# Designing a minibinder against a cupin domain-containing protein

The target was a cupin domain-containing protein from Hymenobacter.

Target sequence: MRNRHFLPALVLQVFATGAALPSRGQTPAPSSTSSVPGPIFAKGQPAPTANFTGQAWVQGLVDKEDKYSCGAGSVQFAPGARSHWHRHPAGQILLIVEGTAYYQEKGQARRVLYKGDVIKAPAGVEHWHGAAPTTTMTHVAINPDITAVPVVWGRAVTQAEYLGKP

Starting binder sequence: SSDYREEVYETEKGGKTFYYVFIRDKDKYFLAVHIEDAKTKEPLSQTVYRISEELFYFLMKKLEEKGIKKIL

Predicted structure:
Amino acid sequence: MRNRHFLPALVLQVFATGAALPSRGQTPAPSSTSSVPGPIFAKGQPAPTANFTGQAWVQGLVDKEDKYSCGAGSVQFAPGARSHWHRHPAGQILLIVEGTAYYQEKGQARRVLYKGDVIKAPAGVEHWHGAAPTTTMTHVAINPDITAVPVVWGRAVTQAEYLGKP
Amino acid sequence: SSDYREEVYETEKGGKTFYYVFIRDKDKYFLAVHIEDAKTKEPLSQTVYRISEELFYFLMKKLEEKGIKKIL
């Protein structure tokens, strides 16, 4: 949690021209982590730092021991957090359950998605997903073939890519 | 959808790249500031502020007046 109550001097240096800035209407963004239960699934365990930028948590929902042909997990992202670039050889379905999501397939523009939106990541296509800077984001991930290689991890998503730079 | 609007400005100063991210999400206005090392691209800072509509447009106008490059 950042304890800043106003824009830091370094940020303000770009804006300063000798004119007074408006003195009201600047507050830190609300914390996305609260003691009030928000998500419908448990937060689970911290995601591996090798494969995620920022904080994320993974809760298994359907695993191999359950003996269904698919797998499912819930993933919560702190604001600004995201997966590395990766691909799912058998594809993946993402159901956005809370917050604002960023999603990008290689070669395409970054998309903004909301609660209730569904992403159908095509088999073998490299992509990433995460939370916008302004909210937490939770999605359910469904892996349609539990017997397939689940994921092939790539590099970190740069800040420029995360922010939608073409 | 149409209720999410973003504008991103990029500048480089002192070996660092600054991203000023203006996000309007419905009736809420935010400024996010992301800073990275310009050469290595290592993230140095990521902060977000909820700000008034007045401050949002004021700051955006100031960046445009300074000719700061808009990338989104």

None of these binders was made or tested, and every structure and binding effect is a computed prediction.

## The central strands and the helix

The first variant changed binder Leu31 to Glu in strand 3, where the leucine had grazed target Leu7. Once this change was made, the predicted interaction was undermined, and the starting design remained the baseline. The binder shifted, leaving the glutamate at the edge of target Leu10 and Val14, whose hydrocarbon side chains probably made poor neighbours for a charge.

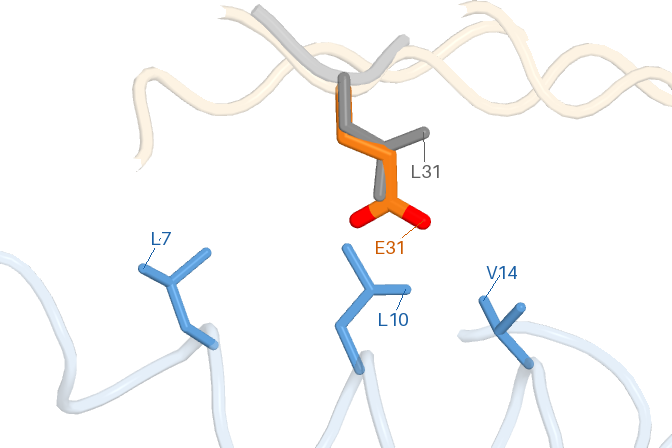
Binder Leu31 (gray) to Glu (orange), with target Leu7, Leu10 and Val14 in blue. Dashes in these pictures mark polar contacts in a single prediction; some don't hold up in repeat predictions, and the text doesn't count them.

In strand 4, binder Gln46 to Ser shortened a side chain that had brushed target Gly80, Arg82 and Gln159. Taken alone, this variant was expected to bind about as tightly as the baseline, and it was set aside. The serine found no lasting partner, and binder His34 lost contact with target Tyr162. Those contacts apparently mattered little here.

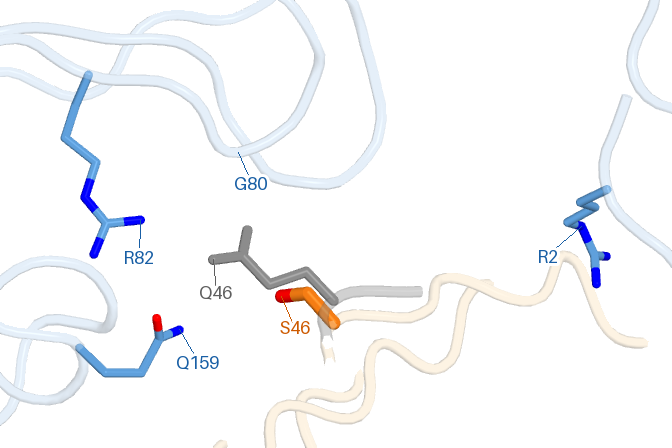
Binder Gln46 to Ser, with target Arg2, Gly80, Arg82 and Gln159.

Binder Lys66 to Trp replaced a helix residue that lay against target Phe15 and hydrogen-bonded to the backbone of target Val14. The predicted outcome was essentially no change in affinity, so lysine stayed. In a shifted pose, the tryptophan kept the Phe15 contact without the hydrogen bond, its broad ring perhaps making up the difference.

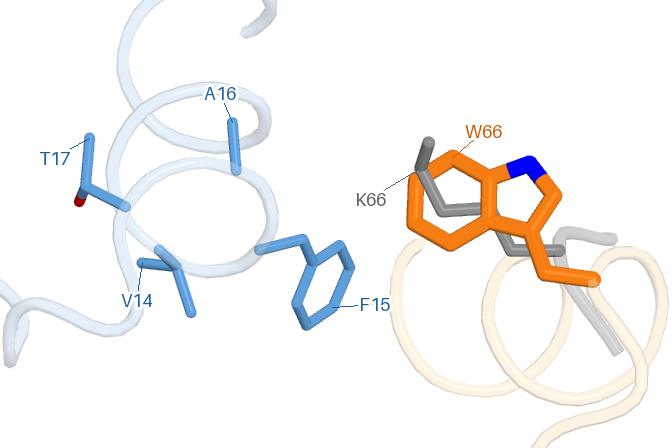
Binder Lys66 to Trp, with target Val14, Phe15, Ala16 and Thr17.

Binder Glu36 to Leu altered a strand 3 residue resting on target Gln159. Next to the baseline, this variant was predicted to bind worse, and it was dropped. The leucine still met Gln159, but the binder moved, gaining contacts near the target's N-terminus while binder Tyr4 and His34 lost their packing against target Tyr102 and Tyr162, respectively. That exchange may have been unfavorable.

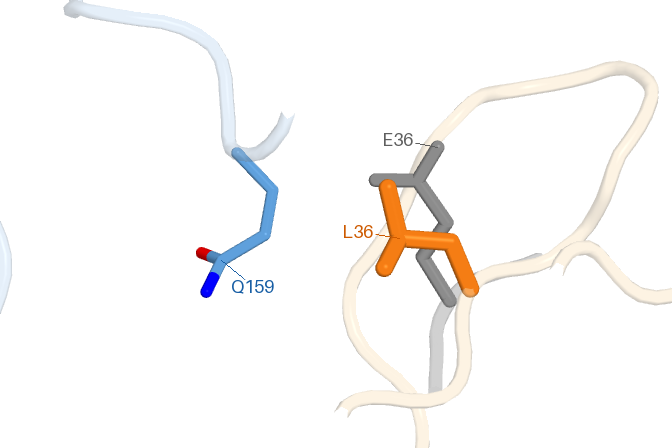
Binder Glu36 to Leu, with target Gln159.

On the same strand, binder His34 to Tyr replaced a ring that hydrogen-bonded to target Gln159 and lay against Gln159, Tyr162 and Leu163. With this change, the modelled interaction was strengthened, and the variant became the baseline. The tyrosine kept only the packing against Gln159 and Leu163. Elsewhere, binder Ser1 reached target Tyr114, and binder Lys69 no longer sat near the like charge of target Lys165. A better fit of the larger ring or reduced repulsion could have contributed.

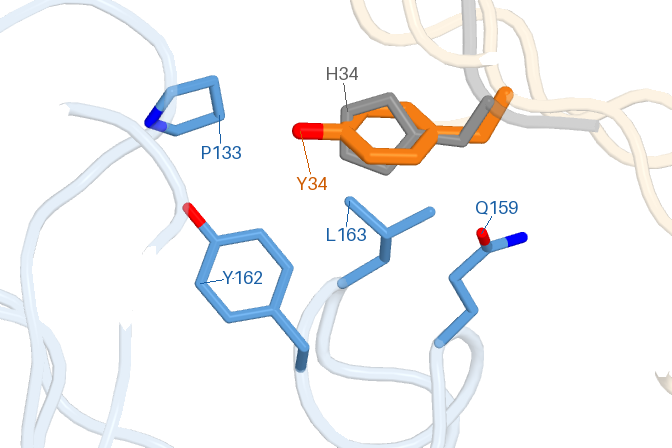
Binder His34 to Tyr, with target Pro133, Gln159, Tyr162 and Leu163.

## Facing the target's N-terminal segment

Binder Arg50 to Asn and Ile51 to Val came together, in strand 4 and the following loop, where neither original residue held a stable target contact. The pair was expected to bind about as tightly as the baseline and was not kept. The pose moved, with Asn50 skimming target Gln26, Thr27 and Ala29 and Val51 still unengaged. Such light contacts probably added little.

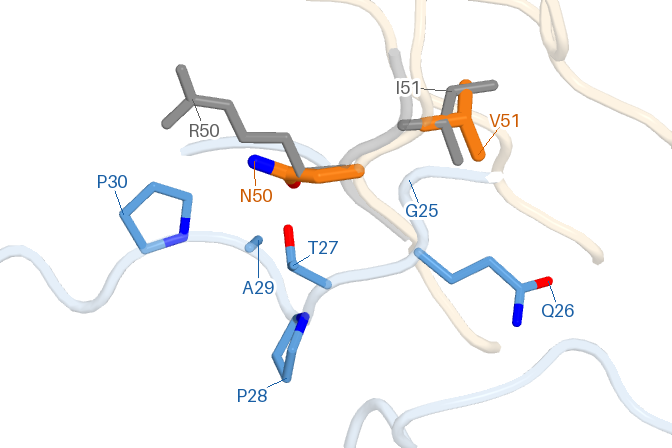
Binder Arg50 to Asn and Ile51 to Val, with target Gly25 through Pro30.

Binder Arg50 to Glu reversed the charge at the same unengaged position. The prediction was for little change in affinity, and arginine was retained. The glutamate formed a salt bridge with target Arg2, but the attraction may only have repaid the cost of drawing two charges away from water.

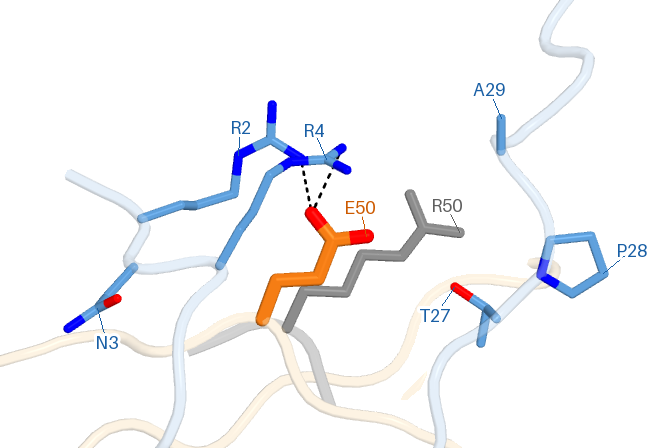
Binder Arg50 to Glu, with target Arg2 through Arg4 and Thr27 through Ala29.

Binder Arg50 to Asn was then tried by itself. Compared with the baseline, it bound about equally well in the prediction and was also set aside. The binder shifted, and the asparagine made no persistent contact. Side-chain identity at position 50 seemed to matter little.

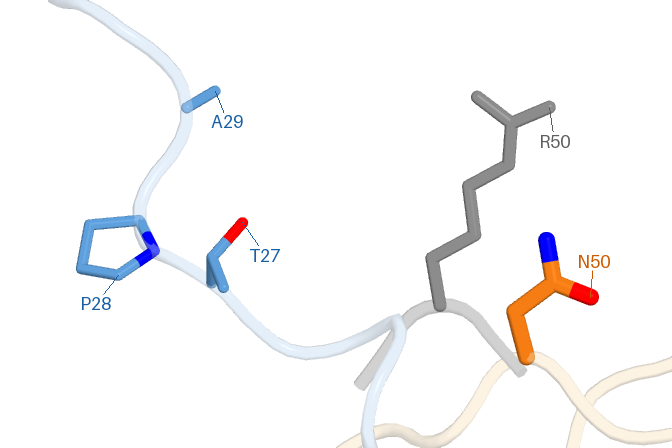
Binder Arg50 to Asn, with target Thr27, Pro28 and Ala29.

Binder Leu31 to Ala trimmed a residue that had no firm target contact in this baseline. Once it was made, the predicted interaction was preserved, and the baseline stood. The alanine lightly touched target Leu7 in a shifted pose. This suggested that glutamate's earlier penalty came from its charge more than from the loss of leucine, although the baselines differed.

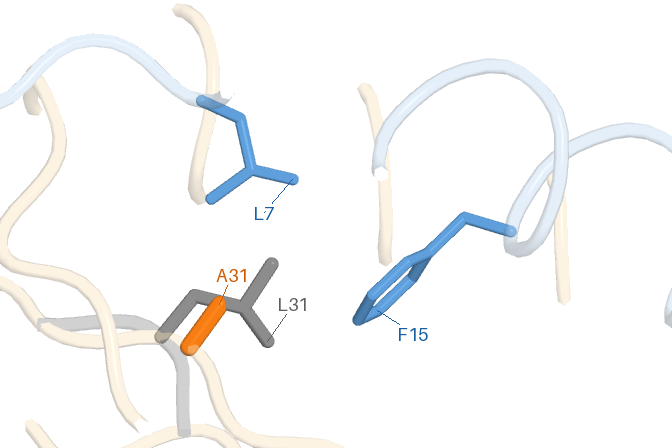
Binder Leu31 to Ala, with target Leu7 and Phe15.

## The first strand and outlying positions

The next variant combined binder Glu6 to Lys with Lys66 to Val. Glu6, in strand 1, had formed a salt bridge with target Arg110 and a hydrogen bond with target Tyr102, while Lys66 now had no regular partner. The pair was expected to bind far less tightly than the baseline and was discarded. No reliable bound arrangement emerged, so new contacts could not be assigned. Repulsion between Lys6 and Arg110 was plausible, but the two changes could not be separated.

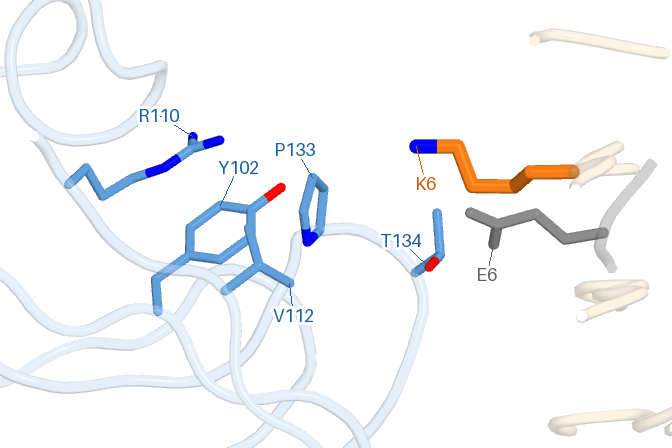
Binder Glu6 to Lys, with target Tyr102, Arg110, Val112, Pro133 and Thr134.

Binder Lys13 to Ile changed a strand 1 residue with no consistent hold on the target. The computed outcome was about the same affinity, and the change was not adopted. The isoleucine settled against target Val14, a hydrophobic contact that was perhaps too peripheral to help.

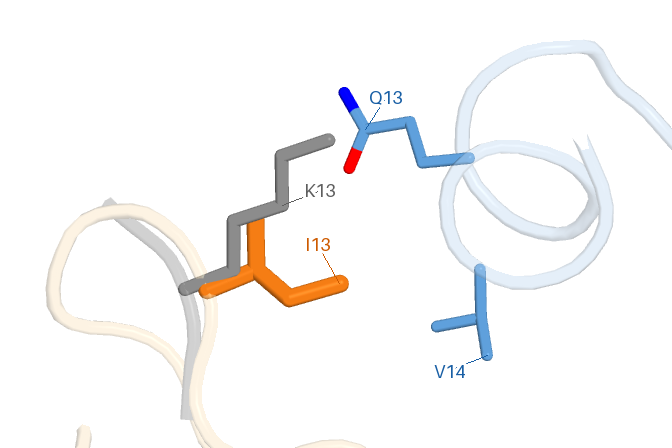
Binder Lys13 to Ile, with target Gln13 and Val14.

Binder Glu6 to Ile removed the carboxylate that engaged target Arg110 and Tyr102. Next to the baseline, this variant was predicted to bind worse, so glutamate stayed. The isoleucine only grazed those residues and target Leu163. Although contacts formed elsewhere, binder Tyr4 lost its packing against target Thr100 and Tyr114. The salt bridge had probably helped to seat this strand.

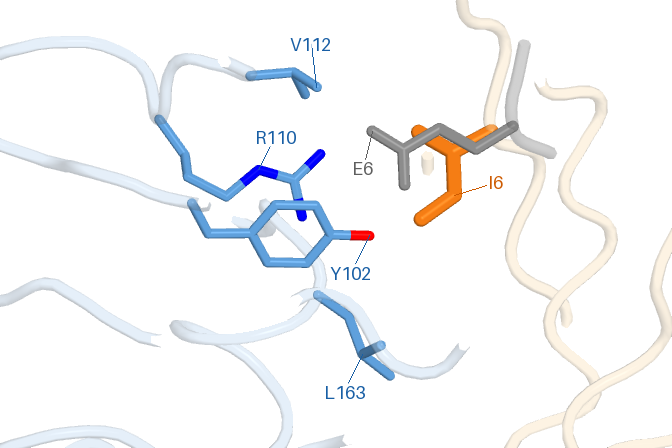
Binder Glu6 to Ile, with target Tyr102, Arg110, Val112 and Leu163.

Binder Gln46 to Ser returned, now in the Tyr34 background, where the glutamine had no lasting target contact. Once it was made, the predicted interaction was strengthened, and the variant became the baseline. The serine was likewise unengaged, while binder Ser2 replaced Ser1 against target Tyr114. The contacts did not explain the gain, or why this change had been neutral before.

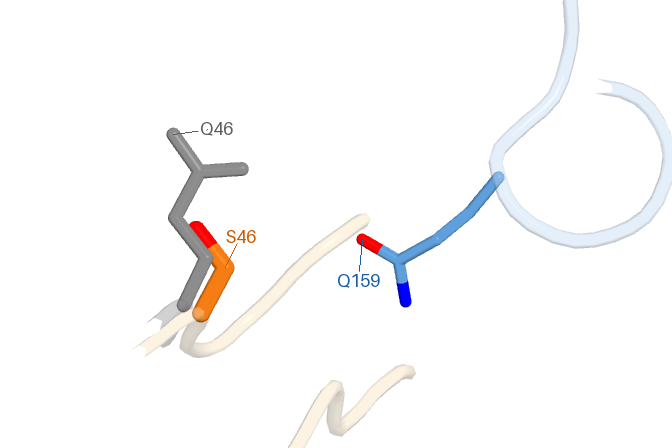
Binder Gln46 to Ser, with target Gln159.

## The two faces of the sheet

Binder Tyr20 to Ser in strand 2 was paired with Ala32 to Phe in strand 3. The tyrosine had rested on target Val14 and Phe15, and the alanine had just reached target Pro133. Taken together, the changes were expected to make binding much weaker, and both were dropped. Ser20 scarcely reached the tyrosine's partners, while Phe32 pressed against target Pro133 and Leu163. The binder shifted, and its Tyr34 lost contact with Leu163. Crowding by the new ring, loss of the old one, or both could have been responsible.

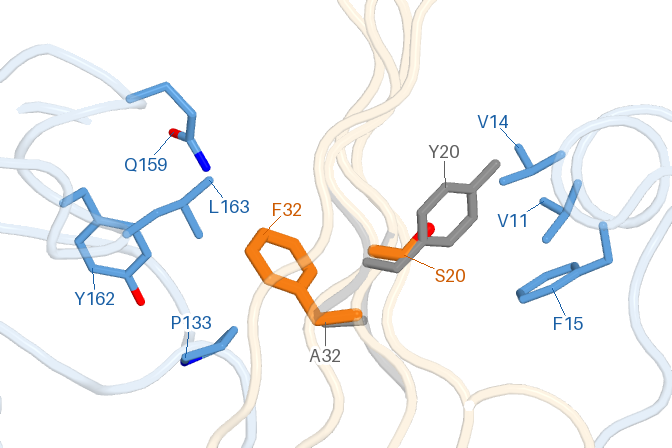
Binder Tyr20 to Ser and Ala32 to Phe, with target residues including Val14, Phe15, Pro133 and Leu163.

Binder Lys13 to Leu came with Val21 to Gln. The lysine had brushed target Gln13, and the valine, in strand 2, had lain against target Leu163. The predicted outcome was a gain of affinity, and both changes entered the baseline. Leu13 still only brushed Gln13, whereas Gln21 kept the Leu163 contact and took over from binder Glu6 in hydrogen-bonding to target Tyr102. Binder Val8, Tyr19 and Ala32 gained packing, though binder Glu36 lost a hydrogen bond to target Gln159. Glutamine's ability to pack with its stem and bond with its tip offered a likely reason, but neither change was tried alone.

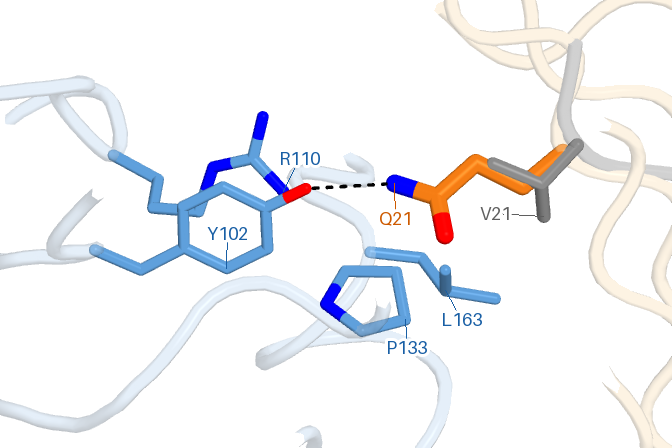
Binder Val21 to Gln, with target Tyr102, Arg110, Pro133 and Leu163.

Binder Tyr20 to Asn removed the ring lying on target Val14. Beside the baseline, this variant was modelled to bind about equally well, and it was not kept. The pose shifted, and the asparagine found no stable partner. The ring thus appeared dispensable, hinting, without proof, that Phe32 had been the greater burden in the earlier pair.

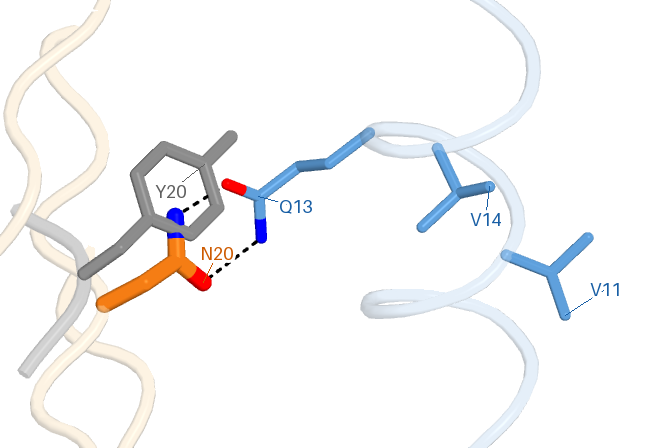
Binder Tyr20 to Asn, with target Val11, Gln13 and Val14.

Binder Tyr19 to Ile in strand 2 was combined with Phe30 to Gln in strand 3. The tyrosine had contacted target Gln159 and Leu163, and the phenylalanine target Thr134. Once both changes were made, the predicted interaction was severely undermined, and the baseline stood. Ile19 kept only Leu163, and Gln30 still met Thr134, while binder Tyr4 and Val8 lost their packing against target Tyr102 and Leu163, respectively. Losing aromatic surface may have loosened the sheet's fit, though each change's share was unknown.

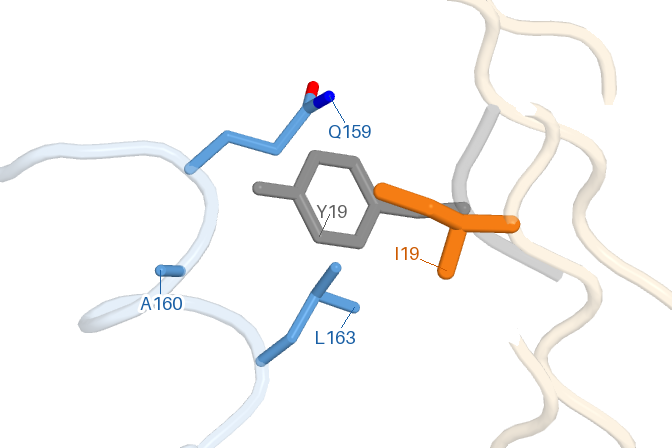
Binder Tyr19 to Ile, with target Gln159, Ala160 and Leu163.

## The whole interface

The best design carried Lys13 to Leu, Val21 to Gln, His34 to Tyr and Gln46 to Ser. It was predicted to bind far better than the starting design, with a confidently modelled interface.

Final binder sequence: SSDYREEVYETELGGKTFYYQFIRDKDKYFLAVYIEDAKTKEPLSSTVYRISEELFYFLMKKLEEKGIKKIL

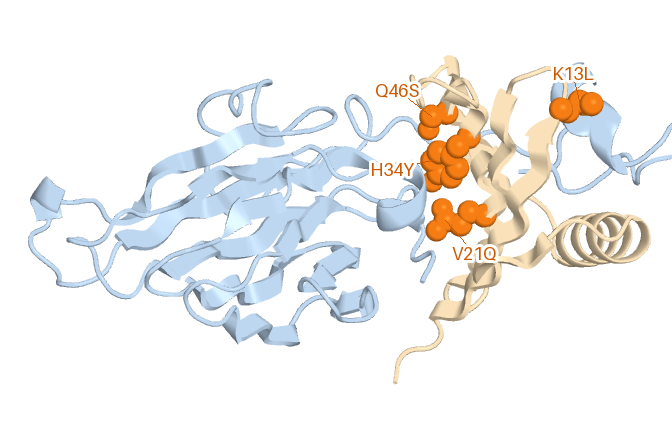
The final complex, with the target in pale blue, the binder in pale orange and the changed side chains as orange spheres.

The predictions favored a binder that covered target Gln159 and Leu163 with tyrosine at position 34 and probably an aromatic ring at 19. Around target Tyr102 and Arg110, they favored an acid at binder position 6 and, less certainly, glutamine at 21. Serine at 46 helped only in the Tyr34 background. Binder Tyr4 on the target's strands, Leu59 and Leu63 on target Phe15, and backbone pairing with target Gly25, Thr27 and Ala29 also supported the modelled interface, although their contributions were not isolated.

Binder positions 13, 20 and 50 tolerated substitution. The predictions argued against an acid at 31, isoleucine at 6 and leucine at 36. They were most strongly against three pairs of changes: lysine at 6 with valine at 66, serine at 20 with a bulky ring at 32, and loss of the rings at both 19 and 30.